Scientist: The target is bacterial 6-carboxy-5,6,7,8-tetrahydropterin synthase: MFIIERDYRFEAARVLPKLTDDHPCSRLHGHAFGVTLVVKGELDKEKEWVVDYYEIDKIYKEKIHKILDHGYLNEVKGLENPTTENMARWIFERVREELDGLIEIVISEEGETRCRYGLEIV

The starting minibinder is: GARELFYFLLENIDNVPLPDEAKELLEEIKDDIDDLSEEEVEELQRAIIRGIVEYTRRNRWWRR

Co-folded model of the target and the binder:
Amino acid sequence: MFIIERDYRFEAARVLPKLTDDHPCSRLHGHAFGVTLVVKGELDKEKEWVVDYYEIDKIYKEKIHKILDHGYLNEVKGLENPTTENMARWIFERVREELDGLIEIVISEEGETRCRYGLEIV
Amino acid sequence: GARELFYFLLENIDNVPLPDEAKELLEEIKDDIDDLSEEEVEELQRAIIRGIVEYTRRNRWWRR
Repeated sequence: MFIIERDYRFEAARVLPKLTDDHPCSRLHGHAFGVTLVVKGELDKEKEWVVDYYEIDKIYKEKIHKILDHGYLNEVKGLENPTTENMARWIFERVREELDGLIEIVISEEGETRCRYGLEIV
Repeated sequence: GARELFYFLLENIDNVPLPDEAKELLEEIKDDIDDLSEEEVEELQRAIIRGIVEYTRRNRWWRR
């Protein structure tokens, strides 16, 4: 078994609507978010890779990037309360539909925080 | 969509994390937004979001 990772970035604005008005994150703010897709599998018998990175890129771009990048997260169905935890789960569930080997999503804010969600946390 | 986000920002302009001159520009073009193509509105949205990210970054104590 091998584990491979693919990193992406997007920028978006959000509010965290469950916070009181005196909390800074209750106001509109934006971040550069890092997204890591963690994929586990055996090697393809011919290619000797787990999966083609370009296939991961296609899935991420169509299912995630086009929806989230340079947007307002709270308008996305399922992200009305867009904590990194909810974002990680939302991303995992959408990518998993197209990518069977996906075991974990990692979300970071500005490269400084990390939230992990998935079937296996590595 | 992008037009809806633009009107939302104008409605809440005092709380939008952008420099004052950027806010003034948004106010100046509000009557023109419906005349822009979908591509132009999307480019405007991208510029606005990038500005919000950069402004927030300058106030790093906001991180969550």

Every structure and binding effect discussed here is computed rather than measured.

What does the binder change R63->M do? That loop arginine rests against target E110 and E112, forming a salt bridge with the latter.

Colleague: It is predicted to be neutral, so the starting design remains the baseline. The methionine lies against target H31 instead, which may make up for the lost charge pair.

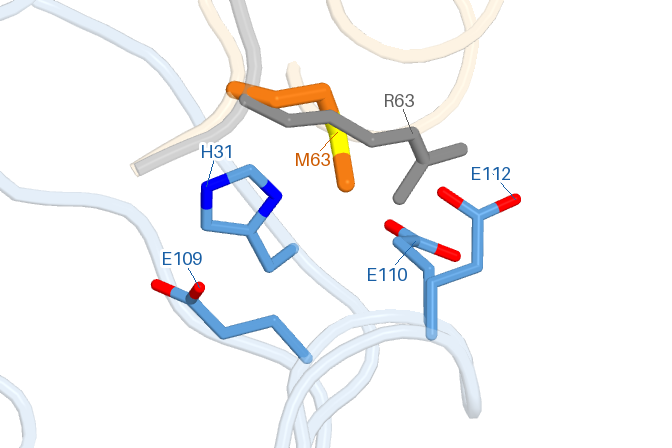
R63->M beside target H31, E109, E110 and E112, with the old side chain gray, the new one orange and target residues blue. Only one of the repeated predictions is pictured each time, with dashes for its possible hydrogen bonds; the text goes by what most predictions agree on, which may be fewer bonds.

Scientist: What about F8->L, R50->S and W62->Y together? Binder F8 leans on target Y72, while R50 grazes target E11 and H70, and W62 grazes target C25.

Colleague: The calculation favors this variant, and it becomes the baseline. L8 keeps the contact with target Y72, S50 hydrogen-bonds to target H70, and Y62 has no consistent partner. The short serine's new bond may help, but the three effects cannot be separated.

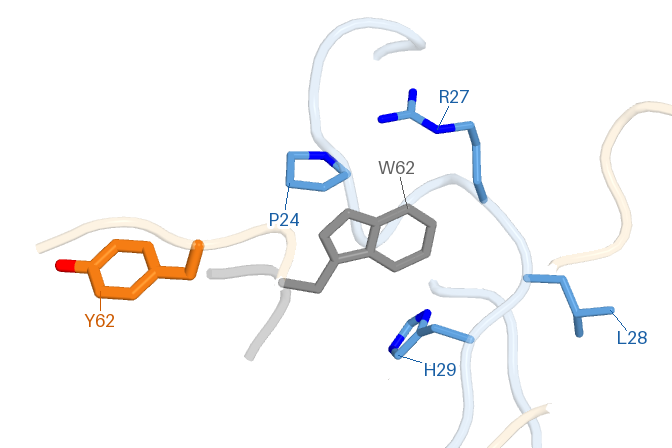
W62->Y with target P24, R27, L28 and H29.

Scientist: Next come R46->Q, I49->N and T56->L, in the binder's third helix. R46 forms a salt bridge with target D69 and touches H70. I49 sits against target A12, H70 and G71. T56 contacts target H29 and G30, hydrogen-bonding to the G30 backbone.

Colleague: They are predicted to impair binding severely. The binder cannot be placed reliably, so its new contacts are unknown. Removing a charge, a hydrophobic side chain and a hydroxyl at once probably takes away too much support.

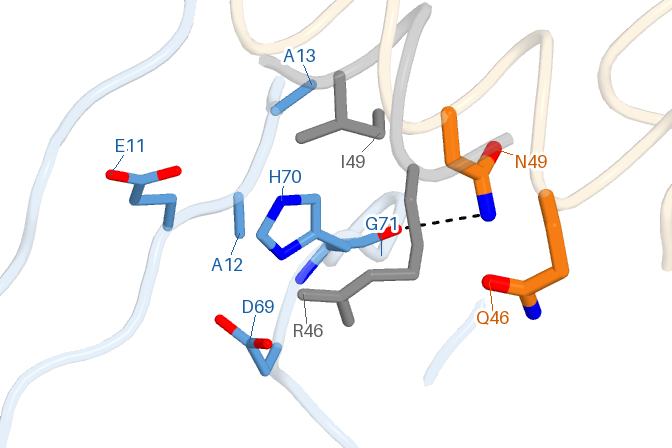
I49->N and R46->Q with target A12, D69, H70 and G71.

Scientist: And G1->A, R46->Y and V53->L? The binder's terminal G1 brushes target E75, R46 pairs with target D69, and V53 in the third helix covers target E11, G30 and H31.

Colleague: That combination is strongly disfavored by the calculation. A1 and L53 keep the same neighbors, while Y46 retains target H70 without the salt bridge. Binder T56 no longer rests on target G30, although salt bridges appear elsewhere. The lost pairing or crowding by leucine could be responsible.

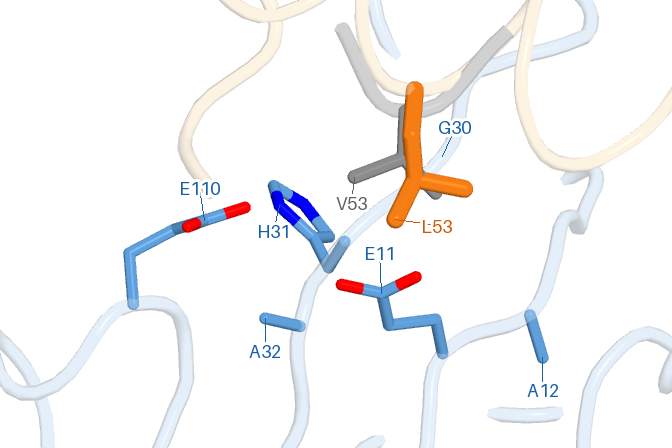
V53->L with target E11, G30 and H31.

Scientist: How does W61->K fare? This binder loop tryptophan lies against target P24 and H29.

Colleague: The prediction is neutral, and the baseline stands. K61 still touches target P24 but brings its positive charge near target R27. New contacts from binder Y62 and R64 may offset that repulsion.

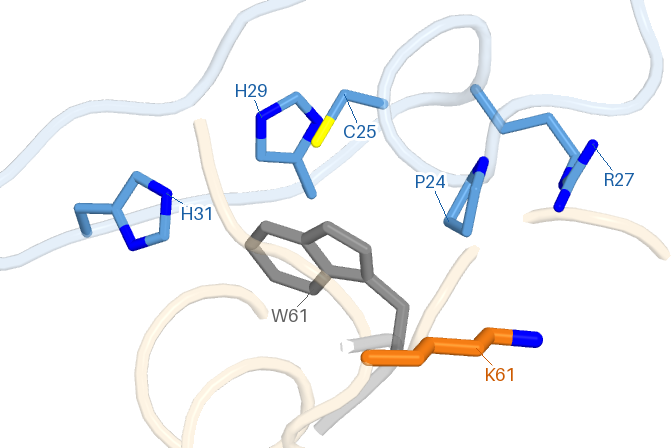
W61->K with target P24, R27 and H29.

Scientist: What about G1->S, where the binder's glycine only skims target E75?

Colleague: It too is predicted to be neutral and is not kept. Serine is just as loosely engaged, which suggests that this terminus contributes little.

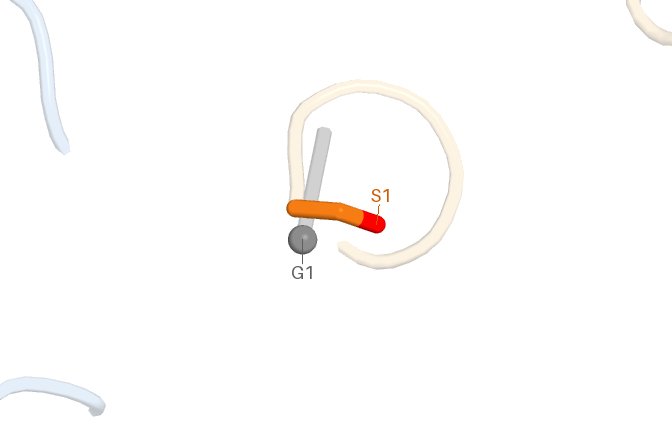
G1->S, with no target residue near enough to draw.

Scientist: Take P17->Q, R46->N and T56->Y. Binder P17, in a loop, rests on target L28, R46 engages target D69 and H70, and T56 holds target H29 and G30.

Colleague: This variant is predicted to be highly deleterious. Q17 hardly reaches target R27 and L28, and N46 keeps only target H70. Y56 lies on target G30 and H31 without the backbone hydrogen bond, perhaps because its hydroxyl sits much farther out than threonine's. Any of these losses could matter.

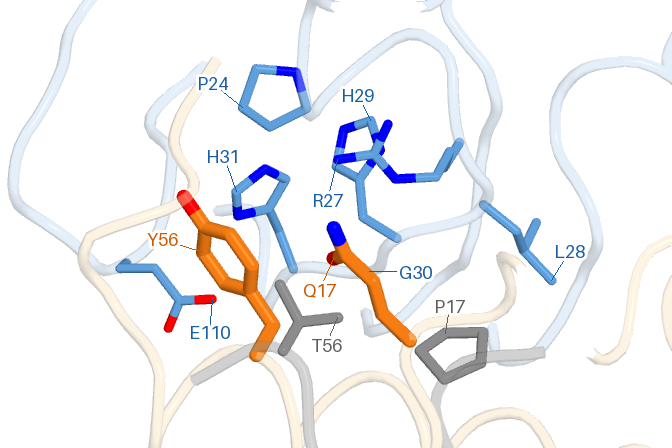
T56->Y and P17->Q with target R27, L28, H29, G30 and H31.

Scientist: And R46->A, S50->W and I52->L? In the binder's third helix, R46 pairs with target D69, S50 bonds to target H70, and I52 fits against target A13 and H29.

Colleague: The calculation disfavors them heavily. A46 only grazes target H70, W50 finds no lasting partner, and L52 shifts to target L28. Binder T56 and R57 also lose contacts, so the helix may be less well seated along its length.

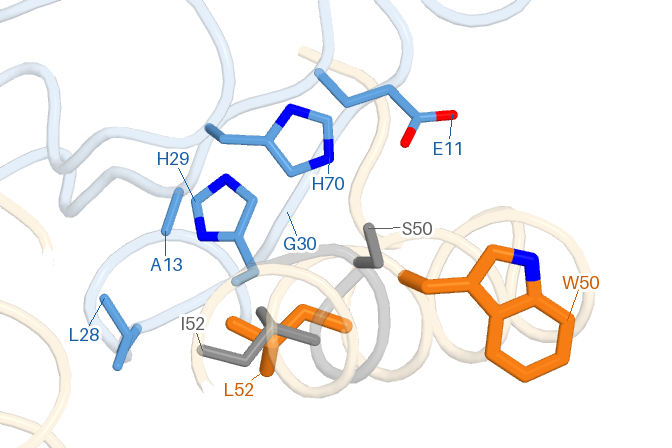
I52->L and S50->W with target A13, L28, H29 and H70.

Scientist: What of L5->I, R46->M and I52->V? Binder L5, in the first helix, touches target Y72, while R46 and I52 have the partners just described.

Colleague: These are predicted to impair binding. I5 stays on target Y72, M46 keeps target H70 but loses D69, and V52 touches target L28 and H29 but not A13. The missing charge and the shorter reach at position 52 are both plausible causes.

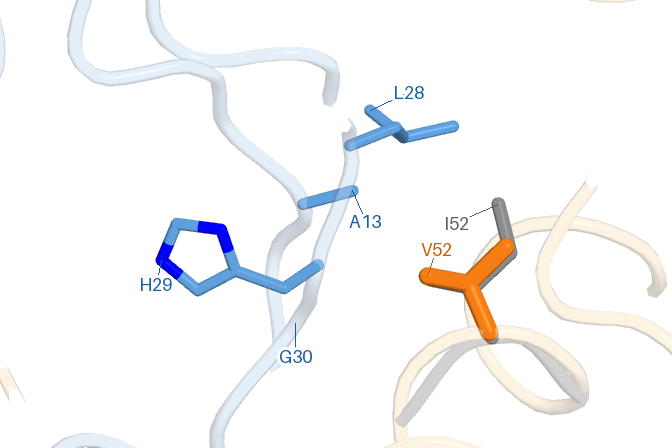
I52->V with target A13, L28, H29 and G30.

Scientist: And L5->F alone, at that same contact with target Y72?

Colleague: It is predicted to improve binding and joins the baseline. F5 also lies against target Y72, and its flat ring probably offers the tyrosine a better-fitting surface than leucine does.

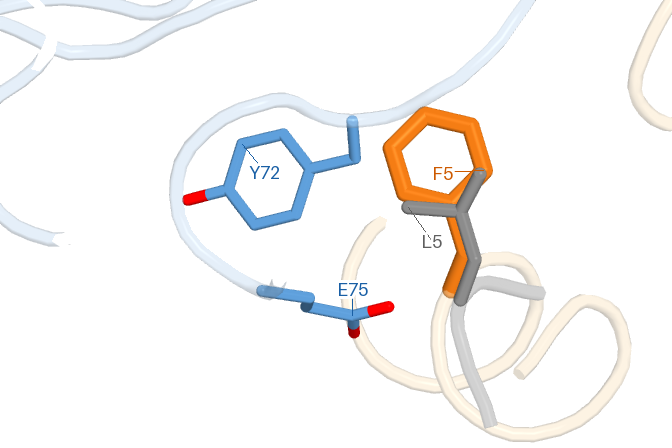
L5->F with target Y72 and E75.

Scientist: Now consider F5->K, T56->H and R63->L. Binder F5 sits on target Y72, T56 on target H29 and G30, and R63 at this point just brushes target C25.

Colleague: Together they are predicted to be strongly deleterious. K5 turns to target E75, H56 keeps the backbone bond but no longer nestles against target G30, and L63 skims target H31. Binder P17, I52 and R57 each lose a contact too. Losing the phenyl ring and enlarging residue 56 may both disturb the fit.

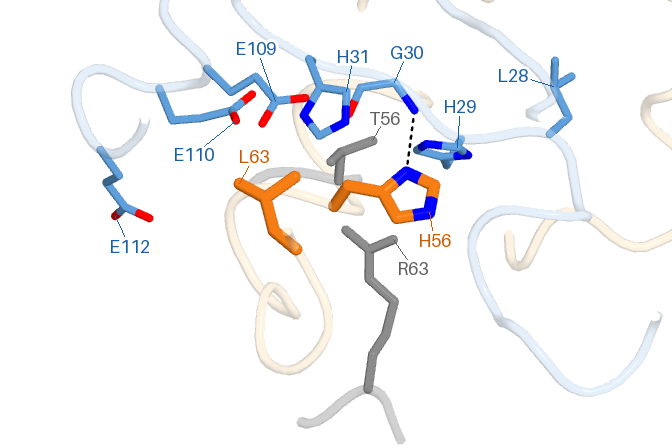
R63->L and T56->H with target H29, G30, H31 and E112, the old binder overlaid on the new pose.

Scientist: What happens with P17->Y, R46->Y and R57->V? Binder P17 touches target L28, and R46 pairs with target D69. R57, in the third helix, pairs with target E110 but lies near the target's positive R9.

Colleague: The net effect is predicted to be neutral, so none is kept. Y46 and V57 touch target H70 and E110, respectively, without salt bridges. Y17 contacts target R27 and H29 and hydrogen-bonds to the target backbone at P24 and L28. These loop gains, with less repulsion from target R9, may balance the losses.

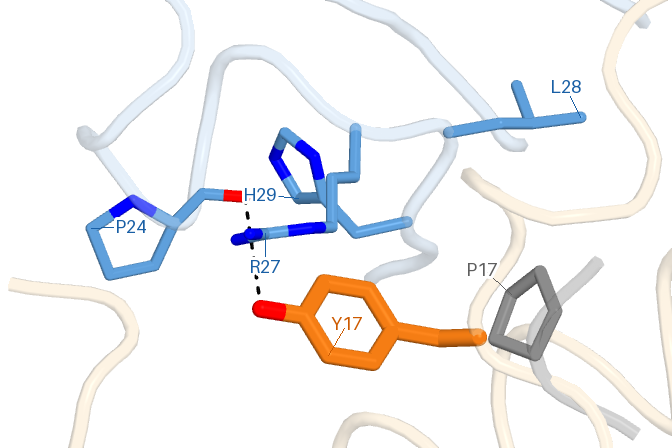
P17->Y with target P24, R27, L28 and H29.

Scientist: How about F5->W, replacing the binder ring that rests on target Y72?

Colleague: The calculation disfavors it. W5 reaches both Y72 and E75 on the target, but binder L8 loses target Y72, Q45 loses its bond to the target H70 backbone, and I52 loses target A13. The larger ring seems to displace other parts of the binder.

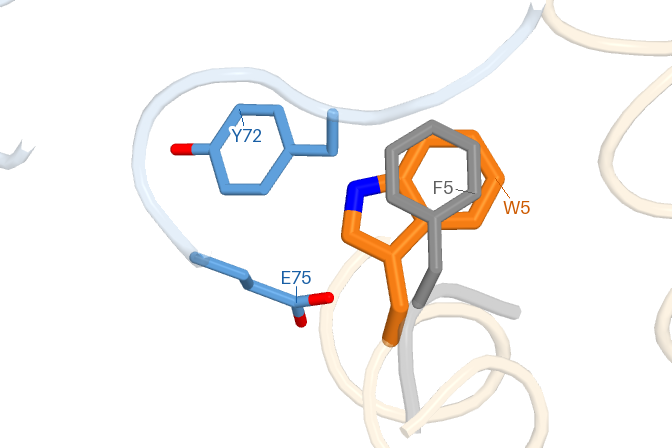
F5->W with target Y72 and E75.

Scientist: And W61->K on the present baseline, where binder W61 has no persistent target contact?

Colleague: Again it is predicted to be neutral, leaving the baseline unchanged. Lysine finds no regular partner either, so the position appears tolerant.

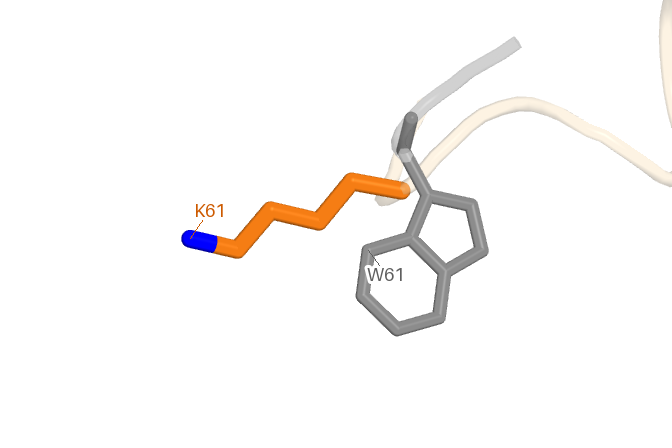
W61->K, with no target residue near enough to draw.

Scientist: What does I49->F do? That binder isoleucine sits against target A12, H70 and G71.

Colleague: It is predicted to impair binding sharply. F49 contacts target A13, H70, G71 and Y72, while binder L8 loses target Y72 and binder I52 loses target A13 and L28. The ring is probably too bulky here, taking space that its neighbors need.

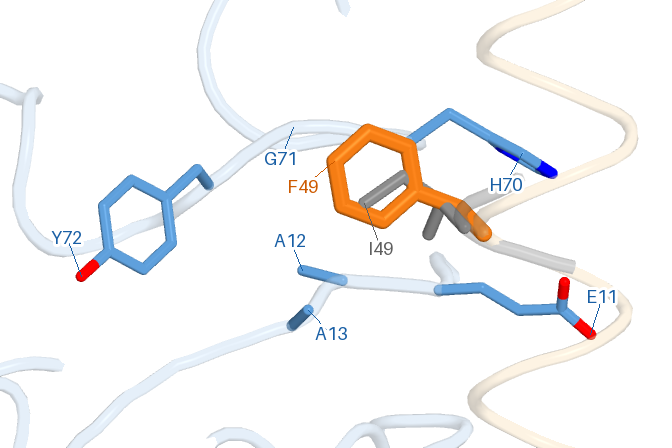
I49->F with target A12, A13, H70, G71 and Y72.

Scientist: And E4->A? Binder E4, in the first helix, lies near the similarly charged target E75.

Colleague: The calculation neither favors nor disfavors it, so E4 stays. Alanine makes no stable contact, and the repulsion it removes is presumably weak.

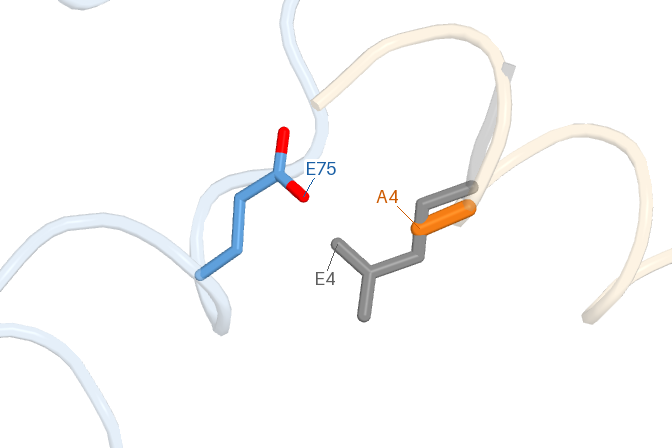
E4->A with target E75.

Scientist: What about Y7->R, P17->D and W61->K? Binder P17 rests on target L28, while Y7 in the first helix and W61 have no consistent target partners.

Colleague: This variant is predicted to be beneficial, and all three changes enter the baseline. D17 forms a salt bridge with target R27, makes a backbone-to-backbone hydrogen bond with target L28, and touches target H29. Binder D14, N15 and V16 add backbone hydrogen bonds to target R27 or L28. R7 and K61 remain unengaged, so the loop is a plausible source of the gain, though no variant isolates D17.

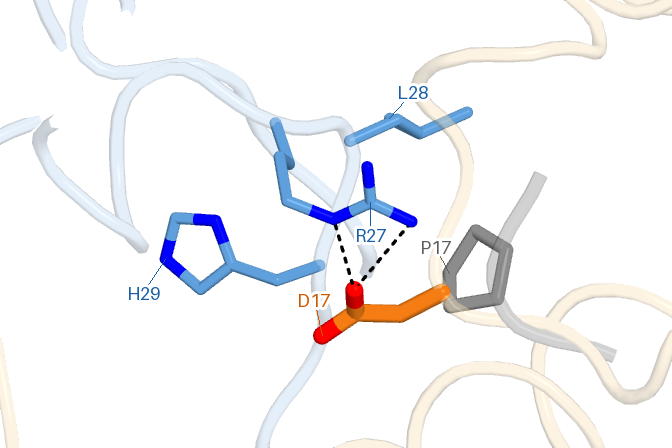
P17->D with target R27, L28 and H29.

Scientist: And L8->R, D17->P and R46->G? Binder L8 touches target Y72, D17 holds target R27 through H29, and R46 engages target D69 and H70.

Colleague: They are disfavored by the calculation. R8 gains a salt bridge with target E75, but P17 only leans on target L28, the neighboring loop hydrogen bonds disappear, and G46 scarcely meets target H70. Those losses likely outweigh the new charge pair, and glycine may also weaken the helix.

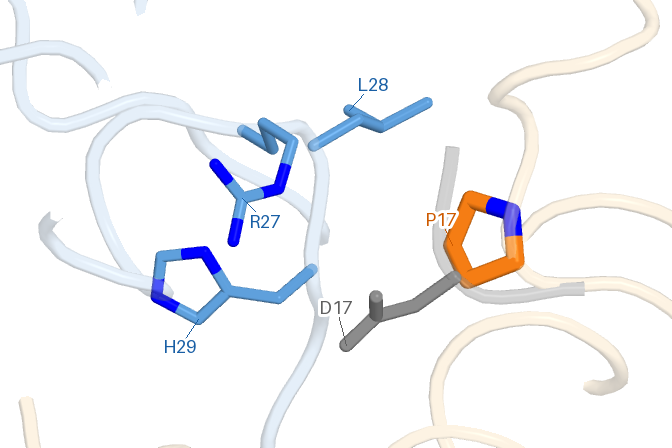
D17->P with target R27, L28 and H29.

Scientist: Which design comes out best overall?

Colleague: The one carrying L5->F, Y7->R, F8->L, P17->D, R50->S, W61->K and W62->Y. The calculation strongly favors it over the start, and its interface is predicted with confidence.

Its sequence is: GAREFFRLLLENIDNVDLPDEAKELLEEIKDDIDDLSEEEVEELQRAIISGIVEYTRRNRKYRR

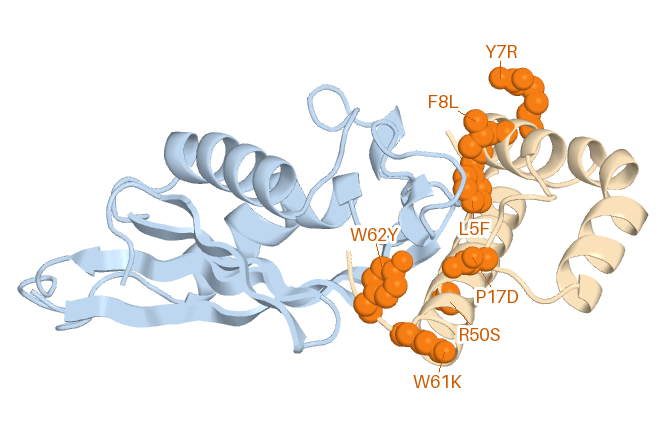
The whole final complex, with the target pale blue, the binder pale orange and side chains that differ from the start as orange spheres.

Scientist: So what does this target want from a binder?

Colleague: The predictions favor a helix presenting compact, branched side chains: I49 against target A12, H70 and G71, I52 against target A13, L28 and H29, V53 against target E11, G30 and H31, and T56 bonded to the target G30 backbone. Of these, only position 49 is changed alone, so the case for the others is less direct.

Around that core, they favor polar partners: binder Q45 and S50 for target H70, R46 for target D69, and R57 for target E110. Most variants replacing R46 are disfavored, but all carry other changes, and one lacking both arginines is neutral. Target Y72 suits phenylalanine at binder position 5, with leucine nearby at 8. The favored loop carries aspartate at 17, pairing with target R27 while its backbone bonds to target L28.

Binder positions 1, 4, 61 and 63 tolerate the single changes tried. The predictions argue against stripping several interactions from the third helix at once, and against oversized rings, namely phenylalanine at 49 or tryptophan at 5, whose new contacts come at the expense of existing ones.